Editing a nanobody against a riboflavin kinase

The surface this nanobody covered, on a riboflavin kinase from Klosneuvirinae, took in a glycine-rich loop, a group of strands and a helix near the C-terminus. Every structure and outcome here was computed, not measured in an assay.

The target sequence: MEFPIRTSGVVIHGFGRGSKQLGFPTANLDIHIDNCDNGVFYGYANLPNEPKQKMVMSIGNNPHFENINKTYEVHILKNYDNDFYGEILTIEILGKIRDMKKFNSLDELIKAIEEDIEYAINKLNIKI

The starting nanobody: QVQLVESGGGLVQPGGSLRLSCAASGFDISIGIVGWYRQAPGKQRELVARFTSSGRTNYADSVKGRFTISGDNAKNTVYLQMNSLKPEDTAVYYCNALEPSGDGPWGVDEYWGQGTQVTVSS

Folding the sequences together gives this model.
């Protein structure tokens, strides 16, 4: 993959996954990125006419057999009062944090997500 | 196949107690997050209590001090001890479980039980 990658897509409903219940709400994007790896990525995201915000992004496999396409999930490092399904989200992907990893417990997954966020913040804060 | 089976619901007078059980199969309660939600007629489903594999608990403000969530790893069962029950605790109580999935870097699978009715009435 060659960075940066800039694209926009409609925010759609996810496949009923529970990451929001873990405190990491995500926006699922209806997009396609050619030749992309699975993994966790960092960069920026913005809604129309809004300043860009730091984000972390998960790219993974679609869990349903009818959909072999990838899933694109964005966690924006800003709290929003309302959902924005149907809005267009613009993203700029600047780098990869890690590959996919299997977890033996949900606590390990939560810790890994927290580390992903910290990595992204550190990388993005050194850009001036 | 993951199954969550709730039991222990019933009719109880105000001030009484009940103990709900959530027996899990195909899911290891020691590695996931297991919790209880409730839904009263005409209301949205709300979190009651949640227990993490790290031993943290989280309770709704309305039940703090009255309800206790606990687990028995040997029986793969999670309990909700409900004391000092009030009419407003009347609801269907659902067991909920979360575990890691292999589908993506943040993958989580979610499971629900069928629910057990709790009715607090004189």
């Amino acid at each position: 993959m060659e960075f940066p990658i800039r694209t926009s897509g409609v925010v759609i409903h996810g496949f009923g996954r529970g990451s929001k219940q873990l405190g990491f709400p995500t926006a699922n994007l209806d997009i396609h990125i050619d030749n992309c790896d699975n993994g966790v990525f960092y960069g920026y995201a913005n809604l129309p006419n809004e300043p860009k915000q730091k984000m972390v992004m998960s790219i993974g496999n679609n869990p349903h057999f009818e959909n072999i396409n990838k899933t694109y999930e964005v966690h924006i490092l800003k709290n929003y009062d309302n959902d924005f399904y149907g809005e267009i989200l613009t993203i700029e992907i600047l780098g990869k944090i890690r590959d996919m990893k299997k977890f033996n417990s949900l606590d390990e997954l939560i810790k890994a997500i927290e580390e992903d966020i910290e990595y992204a913040i550190n990388k993005l804060n050194i850009k001036i | 196949q993951v199954q969550l089976v709730e039991s222990g619901g019933g009719l109880v007078q105000p001030g009484g107690s009940l103990r709900l059980s959530c027996a899990a199969s195909g899911f290891d309660i020691s590695i996931g997050i297991v919790g209880w939600y409730r839904q009263a007629p005409g209301k949205q489903r709300e979190l009651v209590a949640r227990f993490t594999s790290s031993g943290r608990t989280n309770y709704a403000d309305s039940v703090k001090g009255r309800f206790t969530i606990s687990g028995d790893n040997a029986k793969n069962t999670v309990y909700l001890q409900m004391n000092s029950l009030k009419p407003e605790d009347t609801a269907v109580y659902y067991c909920n479980a979360l575990e890691p999935s292999g589908d993506g870097p943040w993958g989580v699978d979610e499971y629900w039980g069928q629910g057990t009715q709790v009715t607090v009435s004189s």

Numbering ran sequentially along each chain, without an antibody scheme. At the start, the binder's CDR3 lay across the strands and reached the target's R17, while CDR1 and CDR2 met the helix around the target's L106 and D107. A script chose the edits, and each variant was compared with the best design so far, the baseline.

Variant 1. The predicted effect of G107R, in CDR3, was weaker binding. The glycine had only grazed the target's L109, whereas arginine formed a salt bridge with the target's E73. However, the binder's L98, D103 and P105 each lost a contact, suggesting that fitting in a long side chain disturbed the loop. The baseline stayed.

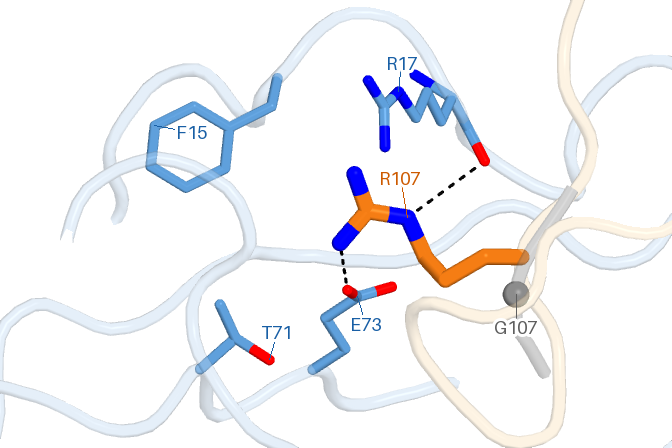
G107R near the target's F15, R17, T71 and E73, with the old side chain gray, the new one orange and target residues blue. Here and below, any dashes link polar atoms that lie close in one sampled model; the text counts only contacts that most of the models share.

Variant 2. The W106L change, also in CDR3, was predicted to hurt binding badly. Tryptophan had packed against the target's T26, V40, V56, M57, S58, H75 and I113 and hydrogen-bonded to its D116. With leucine, no reliable pose emerged. A smaller side chain with no hydrogen-bond donor probably could not serve this pocket, and the edit was dropped.

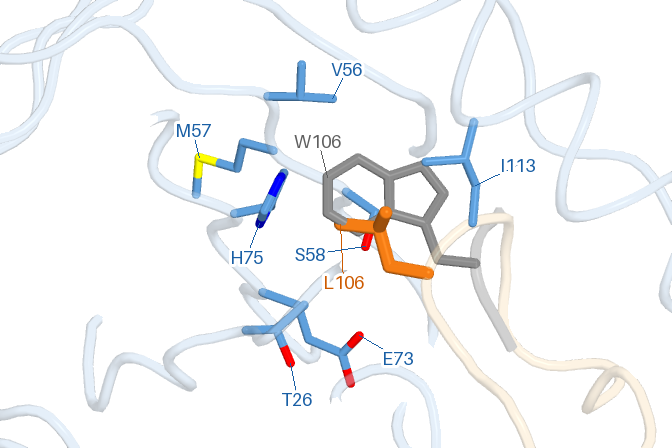
W106L among the target's T26, V56, M57, S58, H75 and I113.

Variant 3. S53I, in CDR2, was classed as sharply reducing predicted affinity. Serine had hydrogen-bonded to the target's D107, and the isoleucine version could not be placed with confidence. A branched hydrocarbon was presumably a poor neighbour for that carboxylate. Serine remained.

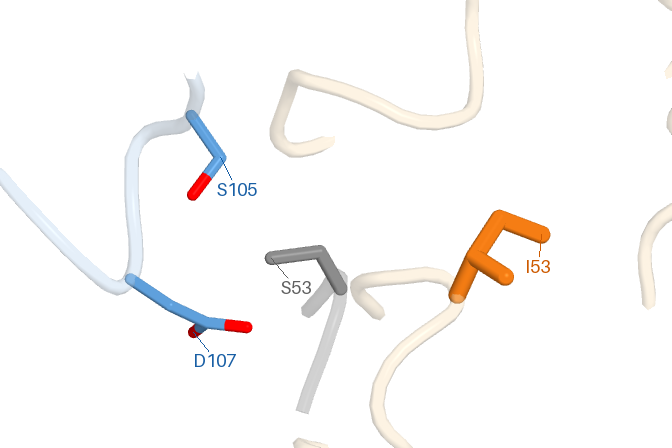
S53I beside the target's S105 and D107.

Variant 4. With D109W in CDR3, the binder's modelled hold on the target was far weaker. Aspartate had made a salt bridge with the target's R17, while tryptophan left the pose uncertain. The edit removed a charge and added much bulk, and this comparison alone could not separate the two. It was discarded.

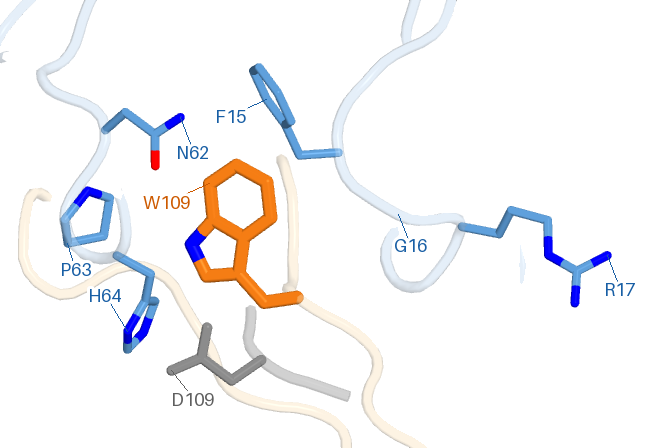
D109W near the target's F15, R17, P63 and H64.

Variant 5. Introducing I31L in CDR1 gave tighter predicted binding. Like isoleucine, leucine packed on the target's S105 and made a backbone hydrogen bond with its L106. The binder's S54 even lost a backbone hydrogen bond to the target's D107, so the contacts did not explain the gain. I31L entered the baseline.

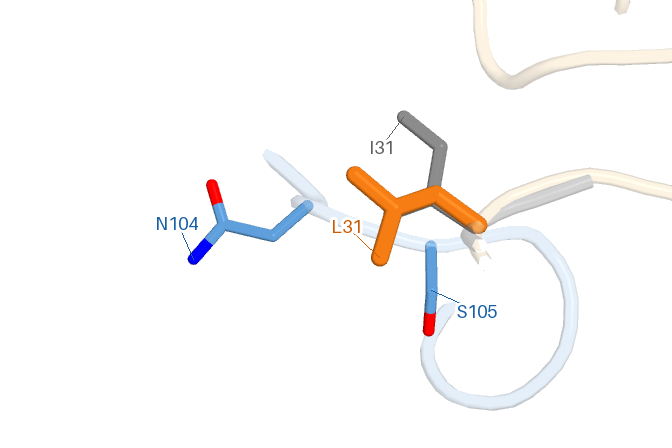
I31L next to the target's N104 and S105.

Variant 6. Swapped into the baseline, V108I in CDR3 left predicted binding about the same. Valine had rested on the target's L22; isoleucine also reached its G18, S19 and L109, and the binder's L98 picked up L22 as well. There seemed to be room for another carbon but no reward for it, so valine stayed.

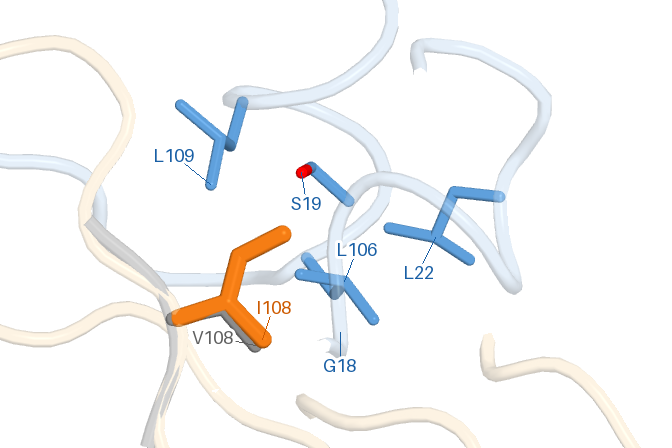
V108I among the target's G18, S19, L22, L106 and L109.

Variant 7. The expected effect of R50N, in CDR2, was much weaker binding. Arginine had only brushed the target's Q21 in this baseline, and asparagine made no lasting contact. Farther away, the binder's D103 lost its backbone hydrogen bond with the target's N61, and P105 came off the target's I59. Arginine may have supported the pose indirectly, since its own contact hardly explained the drop. It was kept.

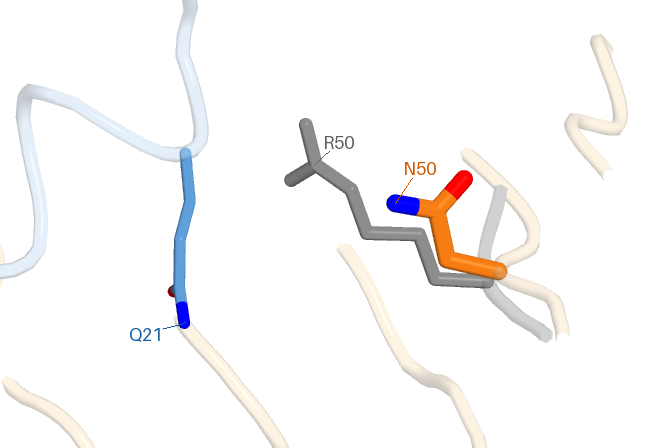
R50N with the target's Q21.

Variant 8. The I33M change in CDR1 was predicted to help binding. Both side chains packed on the target's L106, and the difference appeared in CDR2: the binder's T52 gained packing and a hydrogen bond with the target's D107, and S54 recovered its backbone bond there. Flexible, unbranched methionine may have let that loop settle against the helix. I33M was carried forward.

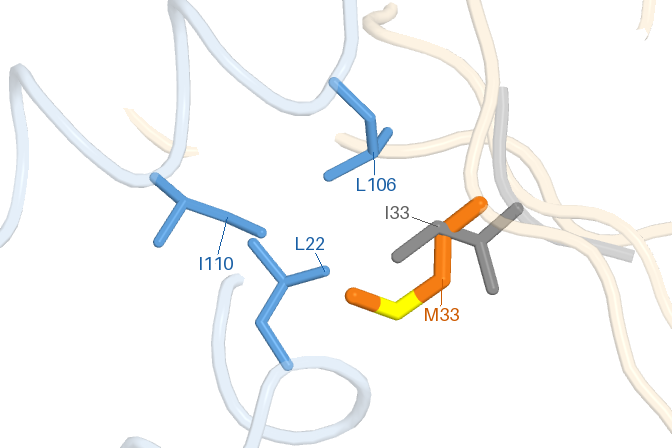
I33M near the target's L22, L106 and I110.

Variant 9. R56N, in CDR2, came out neutral for predicted affinity. Arginine had formed salt bridges with the target's D107 and E114 and lain against its I110, while asparagine found no stable partner. The binder's T52 and S54 also lost contacts with D107. New packing, of the binder's S53 on I110 and V108 on the target's L106, may have compensated. The baseline was unchanged.

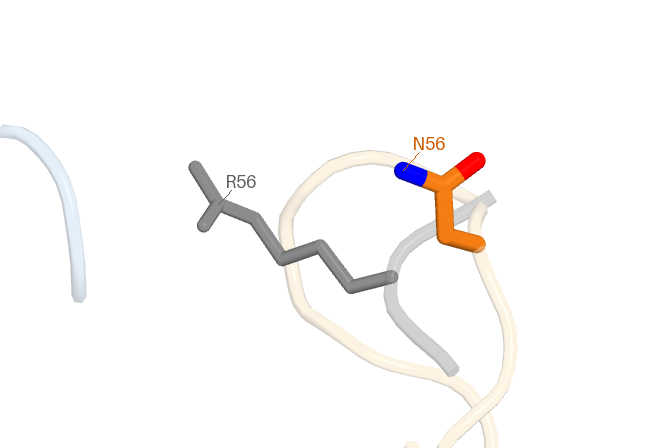
R56N, with the old binder laid onto the new pose and no target residue close enough to be drawn.

Variant 10. With S54I in CDR2, the modelled hold was weaker. Serine had hydrogen-bonded to the target's D107 through both backbone and side chain, whereas isoleucine merely packed against it. CDR3 also lost contacts with the target's G39, I59 and N61. As at the binder's position 53, the aspartate appeared to prefer a small polar partner, and serine stayed.

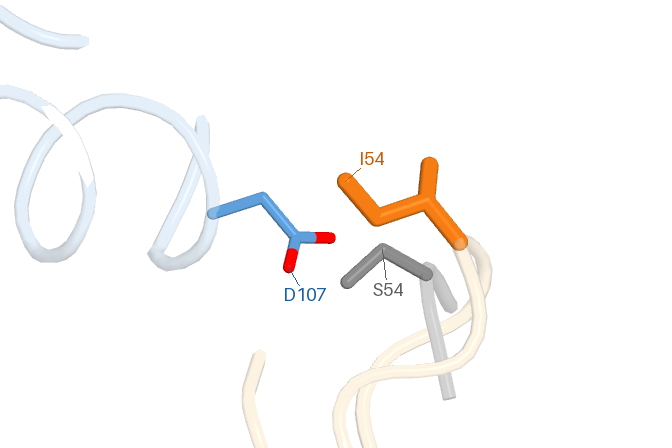
S54I against the target's D107.

Variant 11. Introducing S53N in CDR2 with D103E in CDR3 gave looser predicted binding. In this comparison, serine and asparagine alike made only glancing contact with the target's D107. Glutamate still packed on the target's P63 but lacked aspartate's backbone hydrogen bond with N61, and the binder's P105 left the target's G39 and I59. The visible losses lay in CDR3, although neither edit could be blamed alone. Both were dropped.

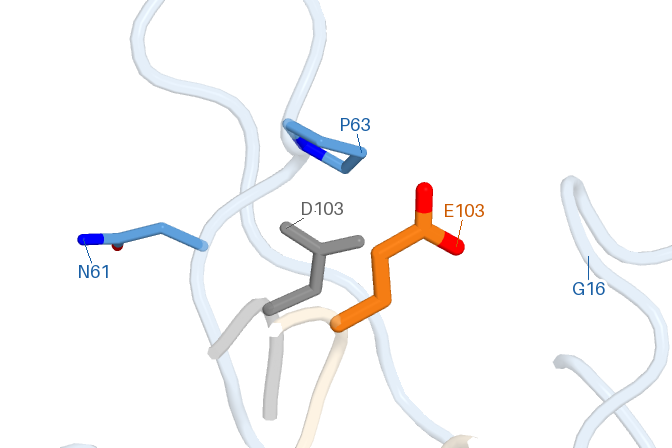
D103E near the target's G16, N61 and P63.

Variant 12. Swapped into the baseline together, the CDR3 edits D103Y and W106Y impaired predicted binding. The tyrosine at 103 spread over the target's N62, P63 and H64 but gave up the backbone bond with N61. The one at 106 kept the target's V56, I113 and D116 but missed the rest of the tryptophan pocket. The binder's P105 lost contacts too. Either edit might have unseated the loop, and neither was kept.

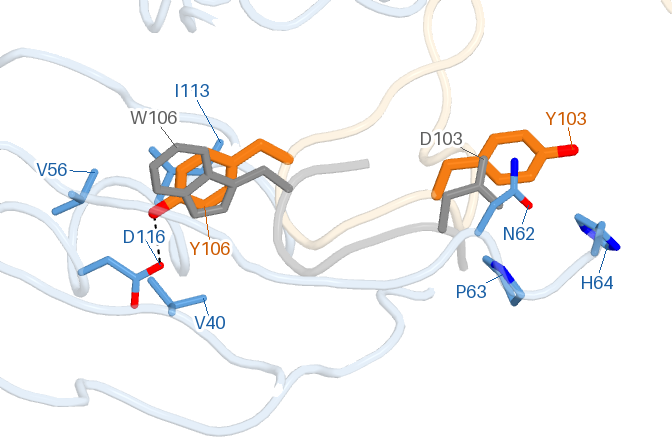
W106Y and D103Y with the target's V40, V56, N62, P63, H64, I113 and D116.

Variant 13. The computed effect of D103S, in CDR3, was stronger binding. Serine preserved both the backbone hydrogen bond with the target's N61 and the packing on its P63, so the contacts offered no clear reason. A small, uncharged side chain may simply have been cheaper to bury than a carboxylate. D103S joined the baseline.

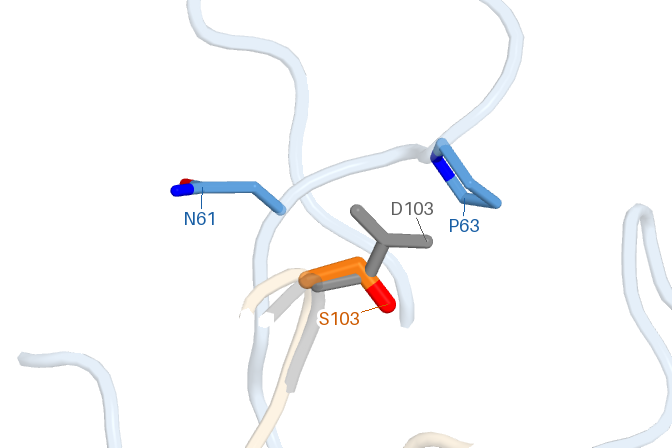
D103S beside the target's N61 and P63.

Variant 14. The paired CDR3 changes G102Y and S103V were predicted to help binding. Glycine had hardly reached the target's M100, whereas tyrosine lay against its M100, K101 and K102, whose long side chains can offer a ring hydrocarbon surface. Valine kept serine's contacts with the target's N61 and P63. The binder's S53 gained a hydrogen bond to the target's D107, while E110 lost a salt bridge with the target's R17. Both edits were carried forward, with the credit unassigned.

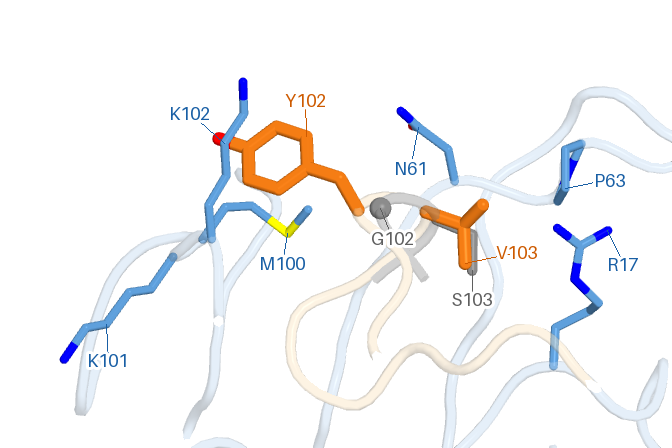
G102Y and S103V with the target's N61, P63, M100, K101 and K102.

Variant 15. Y102G, which restored the CDR3 glycine and left V103 in place, was classed as reducing predicted affinity. The packing along the target's M100, K101 and K102 shrank to a light touch on M100. Hydrogen bonds from the binder's S53, V103 and P105 also disappeared. This isolated a contribution from the tyrosine, which probably steadied the loop as well as covering surface. It stayed in the baseline.

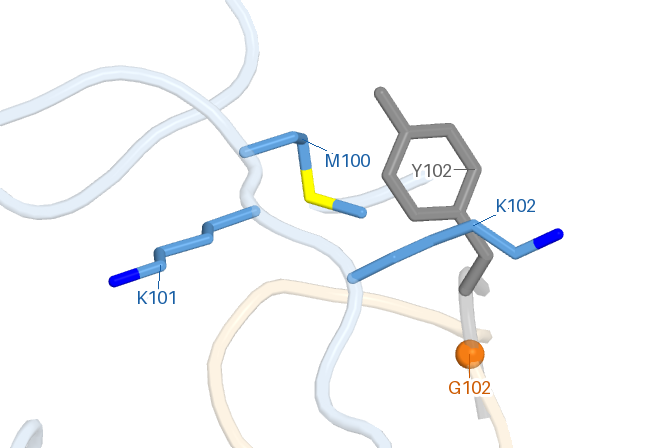
Y102G beside the target's M100, K101 and K102.

Variant 16. With L31Q in CDR1 and G104Y in CDR3, the modelled hold was far weaker. Glutamine retained leucine's contacts with the target's S105 and L106. Tyrosine packed on the target's R17 and G60, where glycine had skimmed G60 and M100, but the binder's P105 and S53 lost their hydrogen bonds to the target's R98 and D107, respectively. Crowding in the loop was plausible, though the glutamine could also have been responsible. Both edits were discarded.

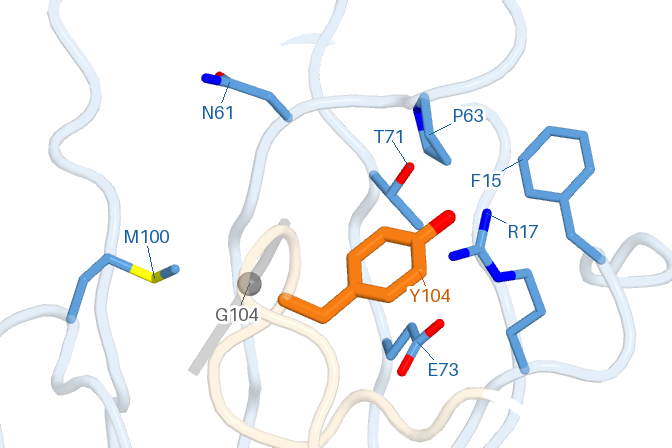
G104Y among the target's F15, R17, N61, P63, E73 and M100.

Variant 17. Introducing D109N in CDR3 left predicted binding steady. The salt bridge with the target's R17 vanished, and asparagine made no consistent contact in its place. The charge therefore seemed dispensable here, suggesting that bulk had been the greater problem with tryptophan. The baseline kept its aspartate.

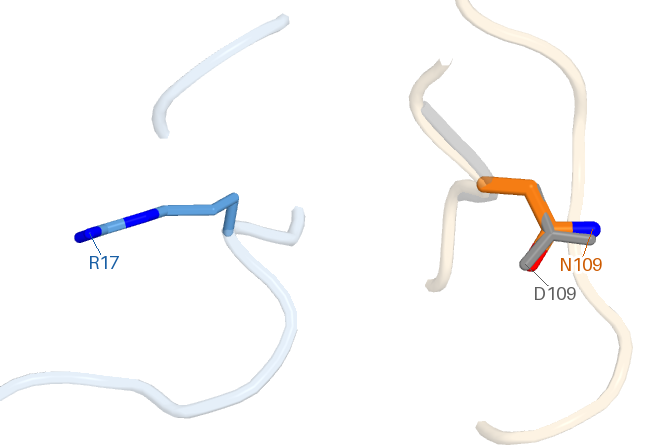
D109N with the target's R17.

Variant 18. Swapped into the baseline, V108I and D109G in CDR3 severely impaired predicted binding. Isoleucine packed on the target's G18, S19, L22, F24 and L109 but lost valine's backbone hydrogen bond with R17, and glycine gave up the salt bridge. The pose shifted: the binder's M33, Y37 and L98 gained contacts around the target's G18, Q21 and L22, while L31 and T52 lost contacts at the C-terminal helix. V108I had been neutral in an earlier baseline, as had removing the charge, so glycine's flexibility or the combination may have been the cause. Neither edit was kept.

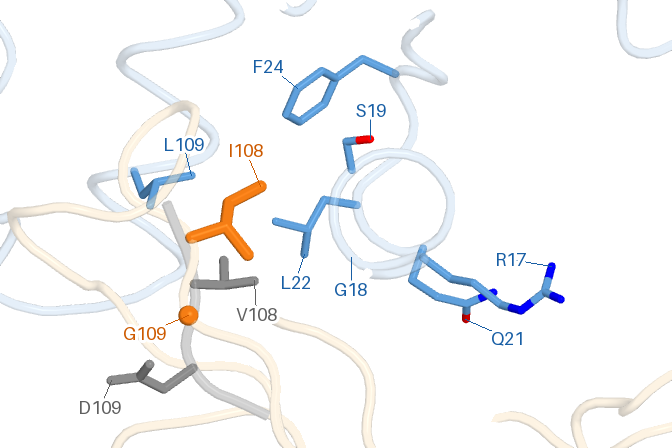
V108I and D109G with the target's R17, G18, S19, Q21, L22, F24 and L109.

The best design overall was variant 14, which differed from the start by I31L, I33M, G102Y and D103V. Its predicted binding was far better than the starting nanobody's, and its interface was modelled with confidence.

The final sequence: QVQLVESGGGLVQPGGSLRLSCAASGFDISLGMVGWYRQAPGKQRELVARFTSSGRTNYADSVKGRFTISGDNAKNTVYLQMNSLKPEDTAVYYCNALEPSYVGPWGVDEYWGQGTQVTVSS

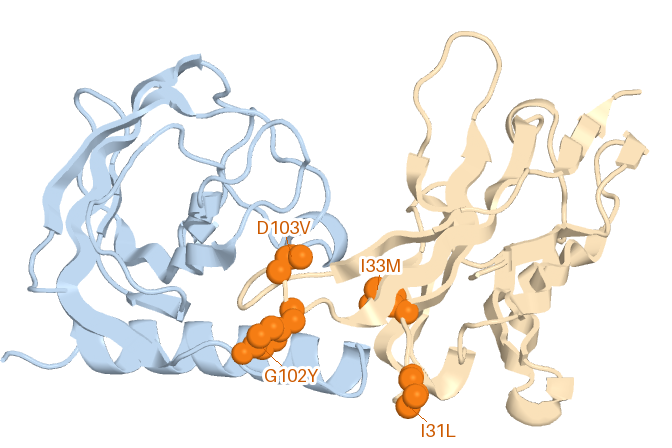
The final complex, with the target pale blue, the binder pale orange and the side chains that differ from the start as orange spheres.

So what did this target want from a binder? In CDR3, the predictions favored tryptophan at 106, filling the pocket on the strands and hydrogen-bonding to the target's D116, with P105 packed alongside. They favored tyrosine at 102 against the target's M100, K101 and K102, and a small uncharged residue, serine or valine, at 103, with its backbone bonded to the target's N61. At the helix, they favored leucine at the binder's 31 and methionine at 33, by the target's S105 and L106, and serines at 53 and 54 facing its D107. The binder's R50 was worth keeping despite its modest contact.

The predictions argued against shrinking the binder's W106, putting isoleucine at 53 or 54, replacing G107 with arginine, or placing tryptophan at 109. Tyrosine at 104, glutamine at 31, longer residues at 103 and glycine at 109 were suspect, but had been tried only alongside other edits. Salt bridges were a poor guide: those of the binder's R56 and D109 could go with little predicted cost, and the one added at 107 came with a predicted loss. The favored designs generally kept CDR3 seated on the strands while CDR1 and CDR2 held the helix.